Designing a Small Binder Around an Arginine of a Bacterial Transcriptional Regulator

An arginine projects from a helix in the middle of our site, offering a positive charge at its tip and a greasy stalk beneath. Nearby, a short strand runs into a loop with exposed backbone. The target is a bacterial transcriptional regulator, and the binder is a helical miniprotein of 91 residues. Every effect on binding is assessed from computed models of the complex and their interfaces, so neither structures nor outcomes are measured.

Here is the target: MQITSRFTVAIHTMLCIAHYEGKKKMTSAALAGSTGADATIIRRLLGQLQTAGYVKVNAGVGGAHLIKPLKDITLLDLFRAVDAETRNLFRFYENPDCVCPVGNNIHSVLDGHLCEVQQAMYNKMQEINLQTLYEEIEPLLSKDGENLSS

And here is the starting binder: GFEEFKELLEKYNKKFERKLKESGKSFEEAFEEFAKIMIKPILKLKEEDRKEAIEMLYDTAFAKALENGLEYDEEKMEKIVKKAIEEAKKQ

A model of the two together, with the target as the first chain:
Amino acid sequence: MQITSRFTVAIHTMLCIAHYEGKKKMTSAALAGSTGADATIIRRLLGQLQTAGYVKVNAGVGGAHLIKPLKDITLLDLFRAVDAETRNLFRFYENPDCVCPVGNNIHSVLDGHLCEVQQAMYNKMQEINLQTLYEEIEPLLSKDGENLSS
Amino acid sequence: GFEEFKELLEKYNKKFERKLKESGKSFEEAFEEFAKIMIKPILKLKEEDRKEAIEMLYDTAFAKALENGLEYDEEKMEKIVKKAIEEAKKQ
């Protein structure tokens, strides 16, 4: 099992939408250009983000818009919206019911520890919201970027 | 130019919406009509603007599918646009 790049592209997408609100239309093409992801992937992510109630996508030249404050969206919220939480972050081969004593007992020993590891990851993701990330990146955009648009 | 294309896009986006509500046409049939109309002005754009204009067609279909509670099928939309391009180039 692997965490997909969808999670990091979703974070990037949300920060772009927040930064350019009222300045530039965040179309799939614009977001693809910024993230390096294909526009088809961006549309799939935007659909998931709209279903979660974080953005609104408008037809025509309208682009994507933020509808929930960044402070109210955690990394765990985004992870669940775009990387569909699997039943288990860690998986075994199906049916380790073998004659080996280790195979017969591995779940009773390991499952609780893996559950704790998974929960620690989720707890950490819940501690970080998008507003924190936005506040960390904004000073860097002023240094590199143009606050003036031609 | 591209600004004129955007005006046409908004005009025909409204017609696309009306056809979805009134005509009993499937989503795919309504998008096909929309794409056939919009491809001609797209092909008149500068090459650097055409890719973005085509993505705006997909964005329009995508938003309309969401508004109507429909699943968006990118592959179907791509086939429709490719066909419209091929037909327009035979002119």
């Amino acid at each position: 099992m692997q965490i997909t790049s969808r999670f990091t592209v979703a974070i990037h997408t949300m920060l772009c939408i927040a930064h350019y609100e009222g300045k530039k239309k965040m179309t799939s093409a614009a977001l693809a250009g910024s993230t390096g992801a294909d526009a088809t992937i961006i549309r799939r992510l935007l659909g998931q983000l709209q279903t979660a109630g974080y953005v609104k996508v408008n037809a025509g030249v309208g682009g994507a818009h933020l509808i929930k404050p960044l402070k109210d969206i955690t990394l765990l919220d985004l992870f669940r919206a775009v990387d569909a939480e699997t039943r288990n972050l860690f998986r075994f081969y199906e049916n380790p019911d073998c004659v080996c004593p280790v195979g017969n007992n591995i779940h009773s020993v390991l499952d609780g520890h893996l559950c704790e590891v998974q929960q620690a990851m989720y707890n950490k993701m819940q501690e970080i919201n998008l507003q924190t990330l936005y506040e960390e990146i904004e000073p860097l955009l002023s240094k590199d970027g143009e606050n003036l648009s031609s | 130019g591209f600004e004129e294309f955007k005006e046409l896009l908004e005009k025909y986006n409204k017609k696309f919406e009306r056809k979805l509500k009134e005509s009993g046409k499937s989503f795919e049939e309504a998008f096909e009509e929309f794409a056939k109309i919009m491809i001609k002005p797209i092909l008149k754009l500068k090459e650097e603007d055409r890719k973005e204009a085509i993505e705006m067609l997909y964005d329009t279909a995508f938003a309309k599918a969401l508004e109507n509670g429909l699943e968006y099928d990118e592959e179907k939309m791509e086939k429709i646009v490719k066909k419209a391009i091929e037909e327009a180039k035979k002119q």

That arginine is the target's Arg43. The binder lays its third helix across the site, while its first helix meets the target's loop at Gly60 and Val61. Edits are always to the binder, and each design is compared with the parent, the best design so far.

We begin with Tyr58 to Gly, Asp59 to Leu, Phe62 to Asp and Glu74 to Leu. All the old side chains touch target Arg43, the acids through salt bridges. Asp59 also hydrogen bonds to target Ser28, and Glu74 to target Thr40. Predicted affinity falls sharply, and no reliable binding mode emerges. Removing the salt bridges while putting a charge against a nonpolar patch is probably too much.

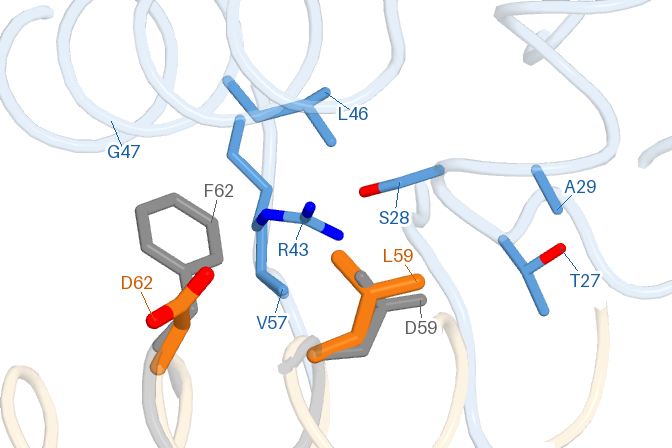
Asp59 to Leu and Phe62 to Asp, laid onto the parent's pose near target Ser28, Arg43 and Val57, with old side chains gray, new ones orange and target residues blue. These views use one predicted model apiece and draw its polar contacts as dashes; the text counts only contacts that most of the models share.

Next come Lys6 to Met, Glu55 to Gln, Tyr58 to Glu and Tyr72 to Glu. Lys6 rests on target Val61, Glu55 pairs with target Arg43, and the tyrosines flank that arginine. This is expected to be a much weaker binder, and it cannot be placed with confidence. Apparently, extra acids nearby do not make up for the original bridge and the rings.

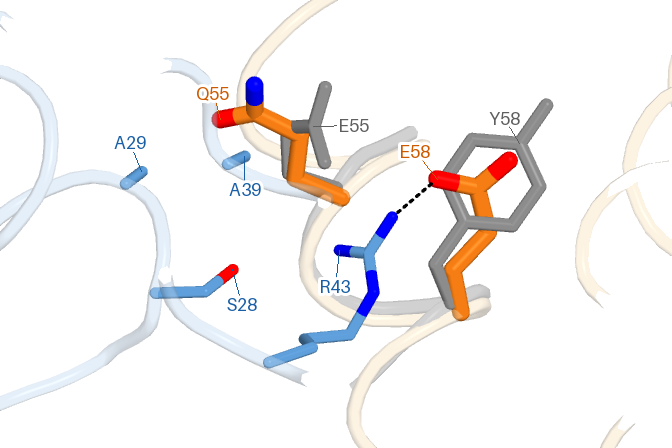
Glu55 to Gln and Tyr58 to Glu, with target Ser28, Ala39 and Arg43.

Now take Phe62 to Leu and Glu74 to Asp. The phenylalanine covers target Arg43, Leu46, Gly47 and Val57, while the glutamate reaches target Thr40 and Arg43. The pair is predicted to improve binding. Leu62 keeps Arg43 and Val57, and Asp74 stays against Thr40 but bridges to target Arg44. The binder's Leu66 now settles against target Gly47, Gln50 and Val57, perhaps because the smaller leucine at 62 lets the helix sit closer. Either edit could be responsible, and both carry forward in the new parent.

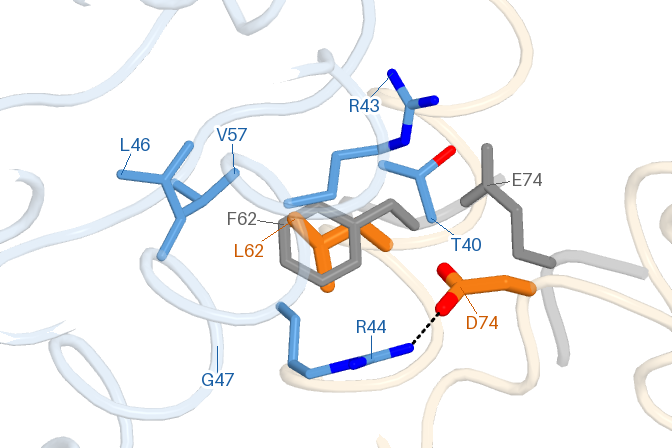
Phe62 to Leu and Glu74 to Asp, with target Thr40, Arg43, Arg44 and Val57.

On this parent we try Glu55 to Lys, Leu62 to Tyr, Ala63 to Val and Leu66 to Ile. Glu55 bridges to target Arg43, and the other three surround target Val57. The edits are predicted to impair binding severely, leaving no dependable model of the complex. Lysine should repel the arginine, and the bulkier residues may crowd a close fit.

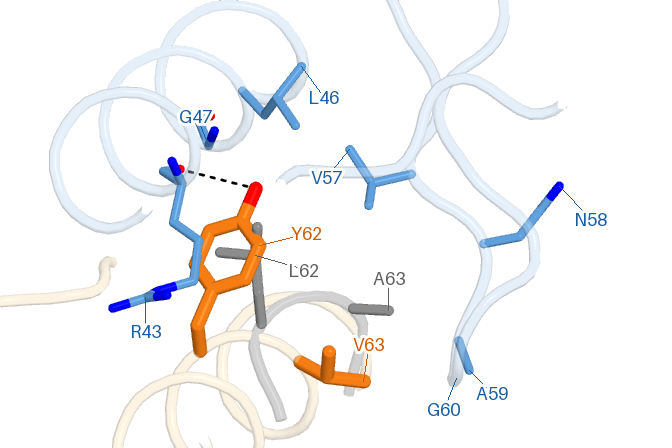
Leu62 to Tyr and Ala63 to Val, with target Arg43, Val57, Asn58 and Ala59.

Consider Leu9 to Phe, Glu10 to Leu, Glu67 to Asp and Tyr72 to Phe. In order, the old residues meet the target at Gly60, the Val61 backbone, Lys56 and Arg43. Predicted affinity is lower. Phe9, Asp67 and Phe72 keep their partners, but leucine cannot make Glu10's hydrogen bond, and the binder's Lys6 also leaves Val61. A looser hold on the loop is the likely cost.

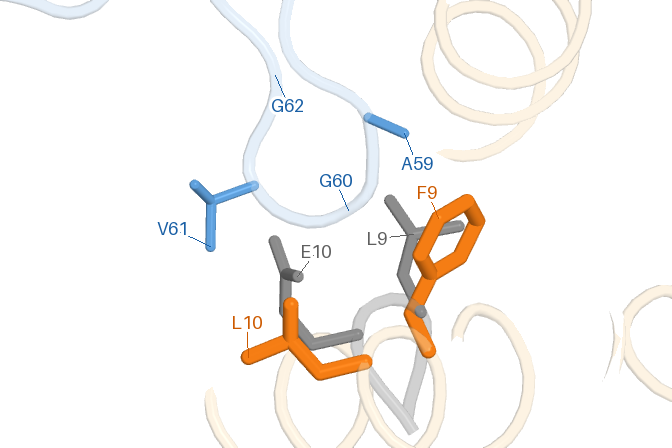
Glu10 to Leu and Leu9 to Phe, with target Gly60 and Val61.

The next design has Glu10 to Arg, Glu52 to Arg, Glu55 to Met and Lys64 to Arg. Glu10 and Glu55 hold the target's Val61 backbone and Arg43, Glu52 has no lasting partner, and Lys64 grazes target Ala59. Predicted affinity falls. Met55 finds target Ala29 and Ala39, and Arg64 leans on Ala59, but Arg10 only brushes Val61. These nonpolar contacts seem a poor exchange for a hydrogen bond and a salt bridge.

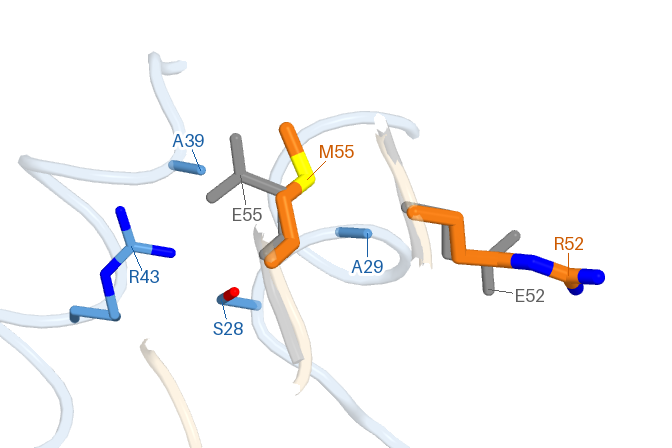
Glu55 to Met and Glu52 to Arg, with target Ala29, Ala39 and Arg43.

We turn to Glu10 to Leu, Tyr58 to Gln, Leu66 to His and Asp74 to Ser. The old residues engage the target's Val61 backbone, Arg43, the patch around Gly47, and Thr40 with Arg44, respectively. A far weaker binder is expected. Gln58 stays on Arg43 and Ser74 hydrogen bonds to the Thr40 backbone, but Leu10 disengages, the Arg44 bridge goes, and His66 retains only target Gln50. The losses probably add up.

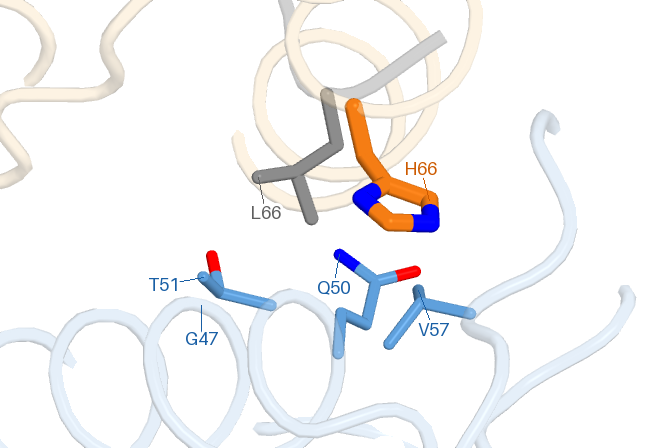
Leu66 to His, with target Gly47, Gln50 and Val57.

What about Glu55 to Ala, Leu62 to Tyr, Ala63 to Trp and Tyr72 to Glu? Positions 55, 62 and 72 contact target Arg43, and Ala63 nestles against target Val57, Asn58 and Ala59. This set is predicted to diminish binding greatly, and the binder finds no convincing position. Tryptophan seems unlikely to fit the alanine's space, and a salt bridge is removed too.

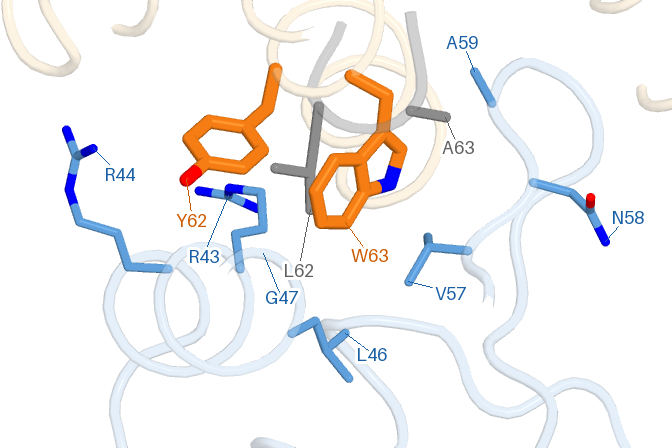
Ala63 to Trp and Leu62 to Tyr, with target Arg43, Val57, Asn58 and Ala59.

Then we have Glu10 to Asp, Asn13 to Ala, Glu55 to Asp and Lys64 to Leu. The glutamates hold the target's Val61 backbone and Arg43, while Asn13 and Lys64 skim target Ala59. Predicted affinity rises. Both aspartates preserve those bonds, Ala13 lightly touches target Ala59 and Gly60, and Leu64 sits against Ala59. Meanwhile the binder's Leu66 leaves target Val57, and its Tyr72 eases off Arg43. Shorter acids may sacrifice less flexibility on binding, and leucine suits a methyl neighbor, though no edit is tested alone. This design becomes the parent.

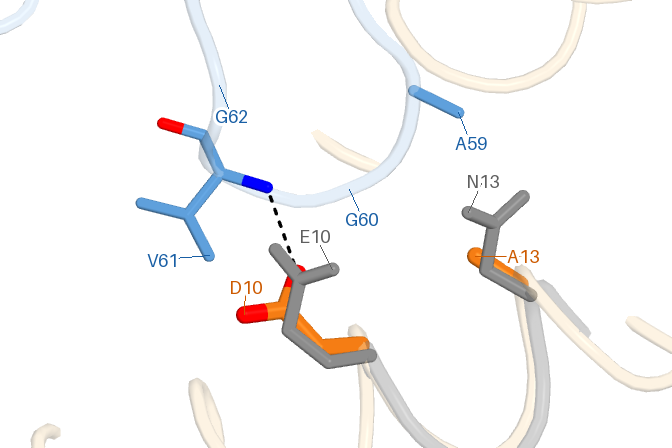
Glu10 to Asp and Asn13 to Ala, with target Ala59, Gly60 and Val61.

Now we pair Ile37 to Val, away from the interface, with Tyr58 to Leu, where the ring lies against target Arg43. Predicted affinity is essentially unchanged, so the parent stays. Leucine also covers the arginine, suggesting that the ring is dispensable.

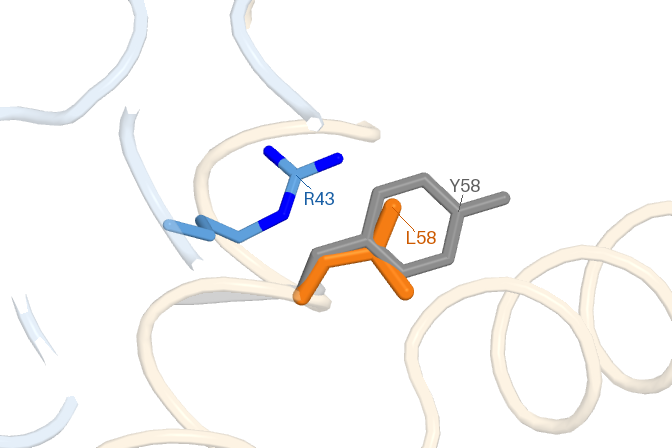
Tyr58 to Leu, with target Arg43.

Take Asp55 to Ser, Thr60 to Ile, Ala63 to Asn and Glu78 to Tyr. Asp55 bridges to target Arg43, Thr60 hydrogen bonds to the target's Gly60 backbone, Ala63 lies along the strand and loop, and Glu78 bonds to target Thr40. Predicted affinity falls steeply. Ser55 bonds to target Ser28 and Asn63 to the target's Val57 backbone, but Ile60 offers only nonpolar contact and Tyr78 loses its partner. The binder's Lys6, Leu9 and Asp10 all release the loop, which the larger residues at 60 and 63 may be pushing away.

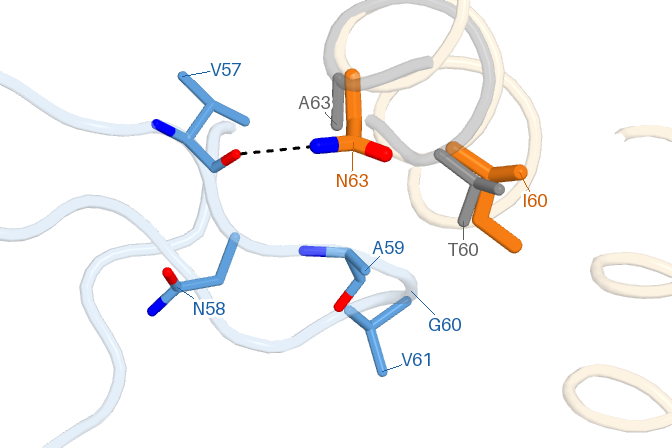
Ala63 to Asn and Thr60 to Ile, with target Val57 through Val61.

Another design combines Lys6 to Tyr, Tyr58 to Pro, Leu66 to Phe and Tyr72 to Ser. Lys6 touches target Val61, Leu66 meets target Gly47 and Gln50, and the tyrosines border target Arg43, Tyr72 only faintly. Predicted affinity is much lower. The binder shifts, putting Tyr6 on target Ile41 and Phe66 on target Val57, and the bonds from Asp10 and Asp55 break. Proline plausibly distorts the main binding helix.

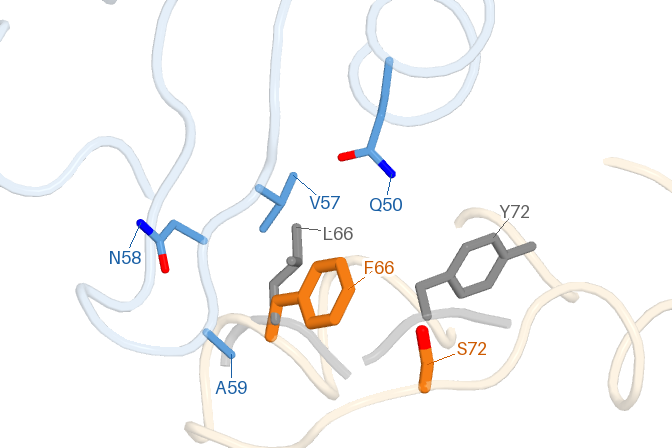
Leu66 to Phe and Tyr72 to Ser, with the parent laid onto the new pose, near target Gln50 and Val57.

Here are Tyr12 to Glu, at a position without steady target contact, and Tyr58 to Leu, beside target Arg43. Predicted binding stays about level, and the parent is kept. Glu12 finds no partner, while Leu58 again takes over the ring's contact.

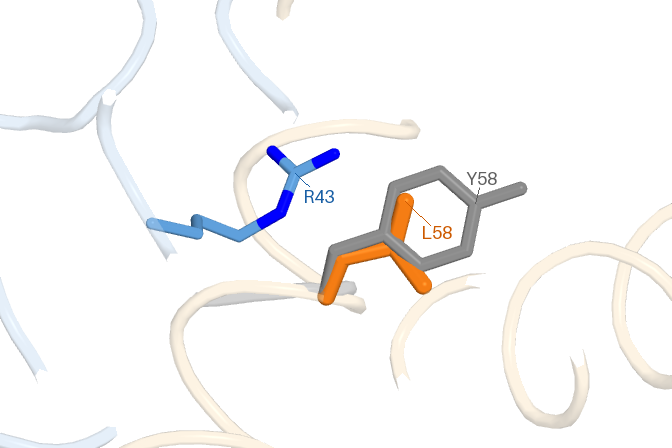
Tyr58 to Leu, shown against target Arg43.

We move to Asp55 to Trp, Tyr58 to Ile, Leu66 to Gly and Tyr72 to Phe. Leu66 covers target Gly47 and Gln50, and the others adjoin target Arg43. These edits are predicted to impair binding heavily. Ile58 and Phe72 keep similar contacts, but Trp55 turns to target Ala29 and Ala39, and Gly66 leaves its patch almost bare. The binder's Asp59 also loses its bridge to Arg43. Asp74 and Glu78 pair with the arginine instead, apparently without compensating.

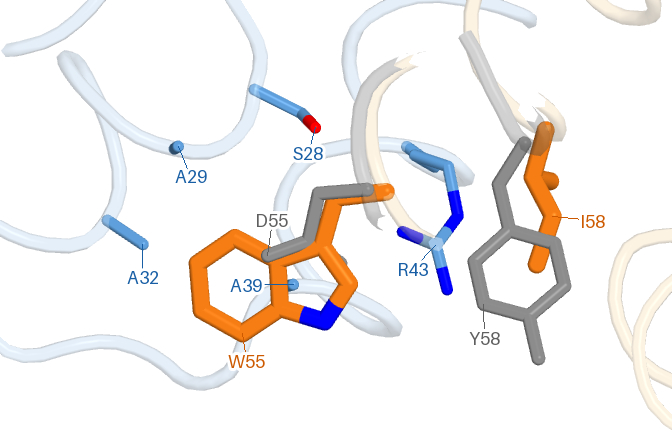
Asp55 to Trp and Tyr58 to Ile, with target Ala29, Ala39 and Arg43.

Now Lys25 to Met, in a binder loop clear of the target, accompanies Tyr58 to Leu, next to target Arg43. The prediction hardly moves, and the parent stands. Met25 stays clear and Leu58 lies on the arginine. As in the other designs with this leucine, the binder's Asp74 switches from target Arg44 to Arg43, joined by Glu78, so those pairings seem adaptable.

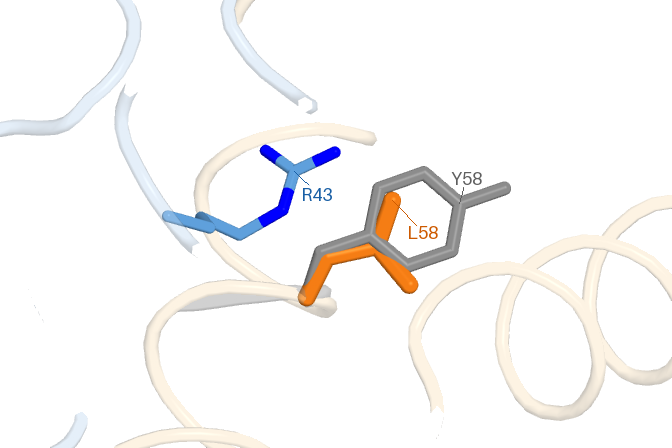
Tyr58 to Leu, beside target Arg43.

Try Asp10 to Thr and Asp55 to Lys, replacing the acids that hold the target's Val61 backbone and Arg43. The pair is predicted to diminish binding sharply. Thr10 loses the loop, and Lys55 lies against target Ala29 and Ala39, presumably repelled by the arginine. The binder's Leu62 also slips off target Val57. With so few edits, this is our clearest sign that at least one of these acids matters.

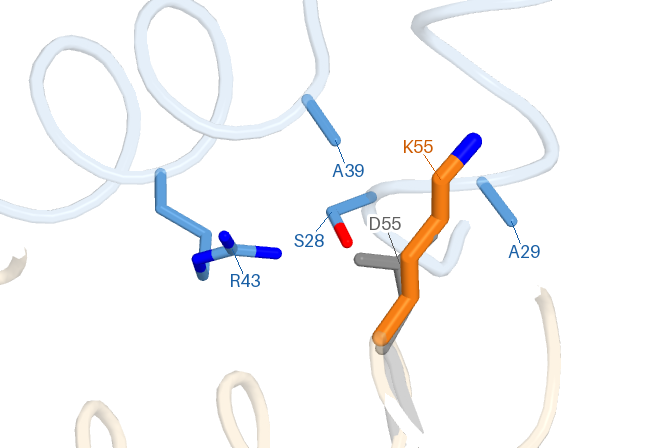
Asp55 to Lys, with target Ala29, Ala39 and Arg43.

Next are Leu9 to Lys, Leu62 to Lys, Leu64 to Met and Leu66 to Asn. In order, these leucines touch the target at Gly60, at Arg43 and Val57, at Ala59, and at Gly47 and Gln50. We expect a much weaker binder, and no trustworthy complex forms in the model. Polar groups would be costly to bury here, especially a lysine beside Arg43.

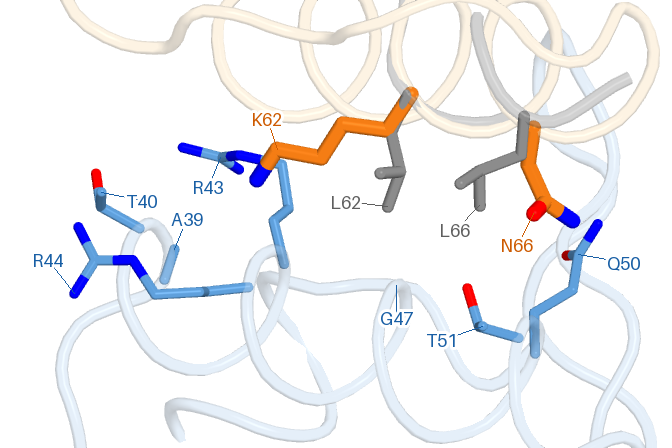
Leu62 to Lys and Leu66 to Asn, laid onto the parent's pose near target Arg43, Gly47 and Gln50.

Consider also Glu52 to Asp, Tyr58 to His, Asp59 to Ala and Ala63 to Leu. Glu52 brushes target Ala29, Tyr58 lies on target Arg43, Asp59 links that arginine with target Ser28, and Ala63 fits against the strand and loop. Predicted affinity falls a long way, with the binder's placement left uncertain. Alanine erases the polar network at 59, and leucine probably overfills position 63.

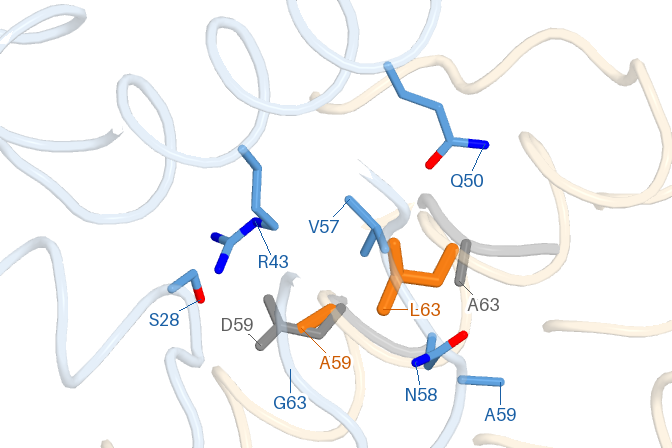
Ala63 to Leu and Asp59 to Ala, laid onto the parent's pose near target Ser28, Arg43 and Val57.

The best design therefore carries Glu10 to Asp, Asn13 to Ala, Glu55 to Asp, Phe62 to Leu, Lys64 to Leu and Glu74 to Asp. Its interface is modelled with confidence, and it is expected to be a stronger binder than the start.

Its sequence is: GFEEFKELLDKYAKKFERKLKESGKSFEEAFEEFAKIMIKPILKLKEEDRKEAIDMLYDTALALALENGLEYDDEKMEKIVKKAIEEAKKQ

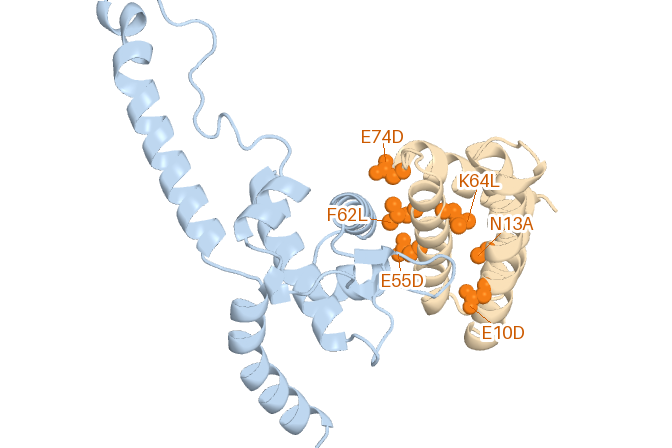
The final complex, with the target pale blue, the binder pale orange and side chains that differ from the start as orange spheres.

So what does this target want? Most edits come in groups, so these preferences are inferred. The predictions favor acids at binder positions 55 and 59 to meet target Arg43, with Asp59 also bonding to target Ser28. They favor an acid at 10 and threonine at 60 to hold the target's loop backbone, and an acid at 74 near target Thr40 and its neighboring arginines.

Between these polar anchors, the predictions favor a compact nonpolar face, with leucines at binder positions 62, 64 and 66, a small alanine at 63, and tyrosine or leucine at 58. They disfavor positive charge facing target Arg43, polar groups at 62 or 66, anything larger at 63, proline or glycine in the binding helix, and trading the acids at 10, 55 or 59 for nonpolar side chains.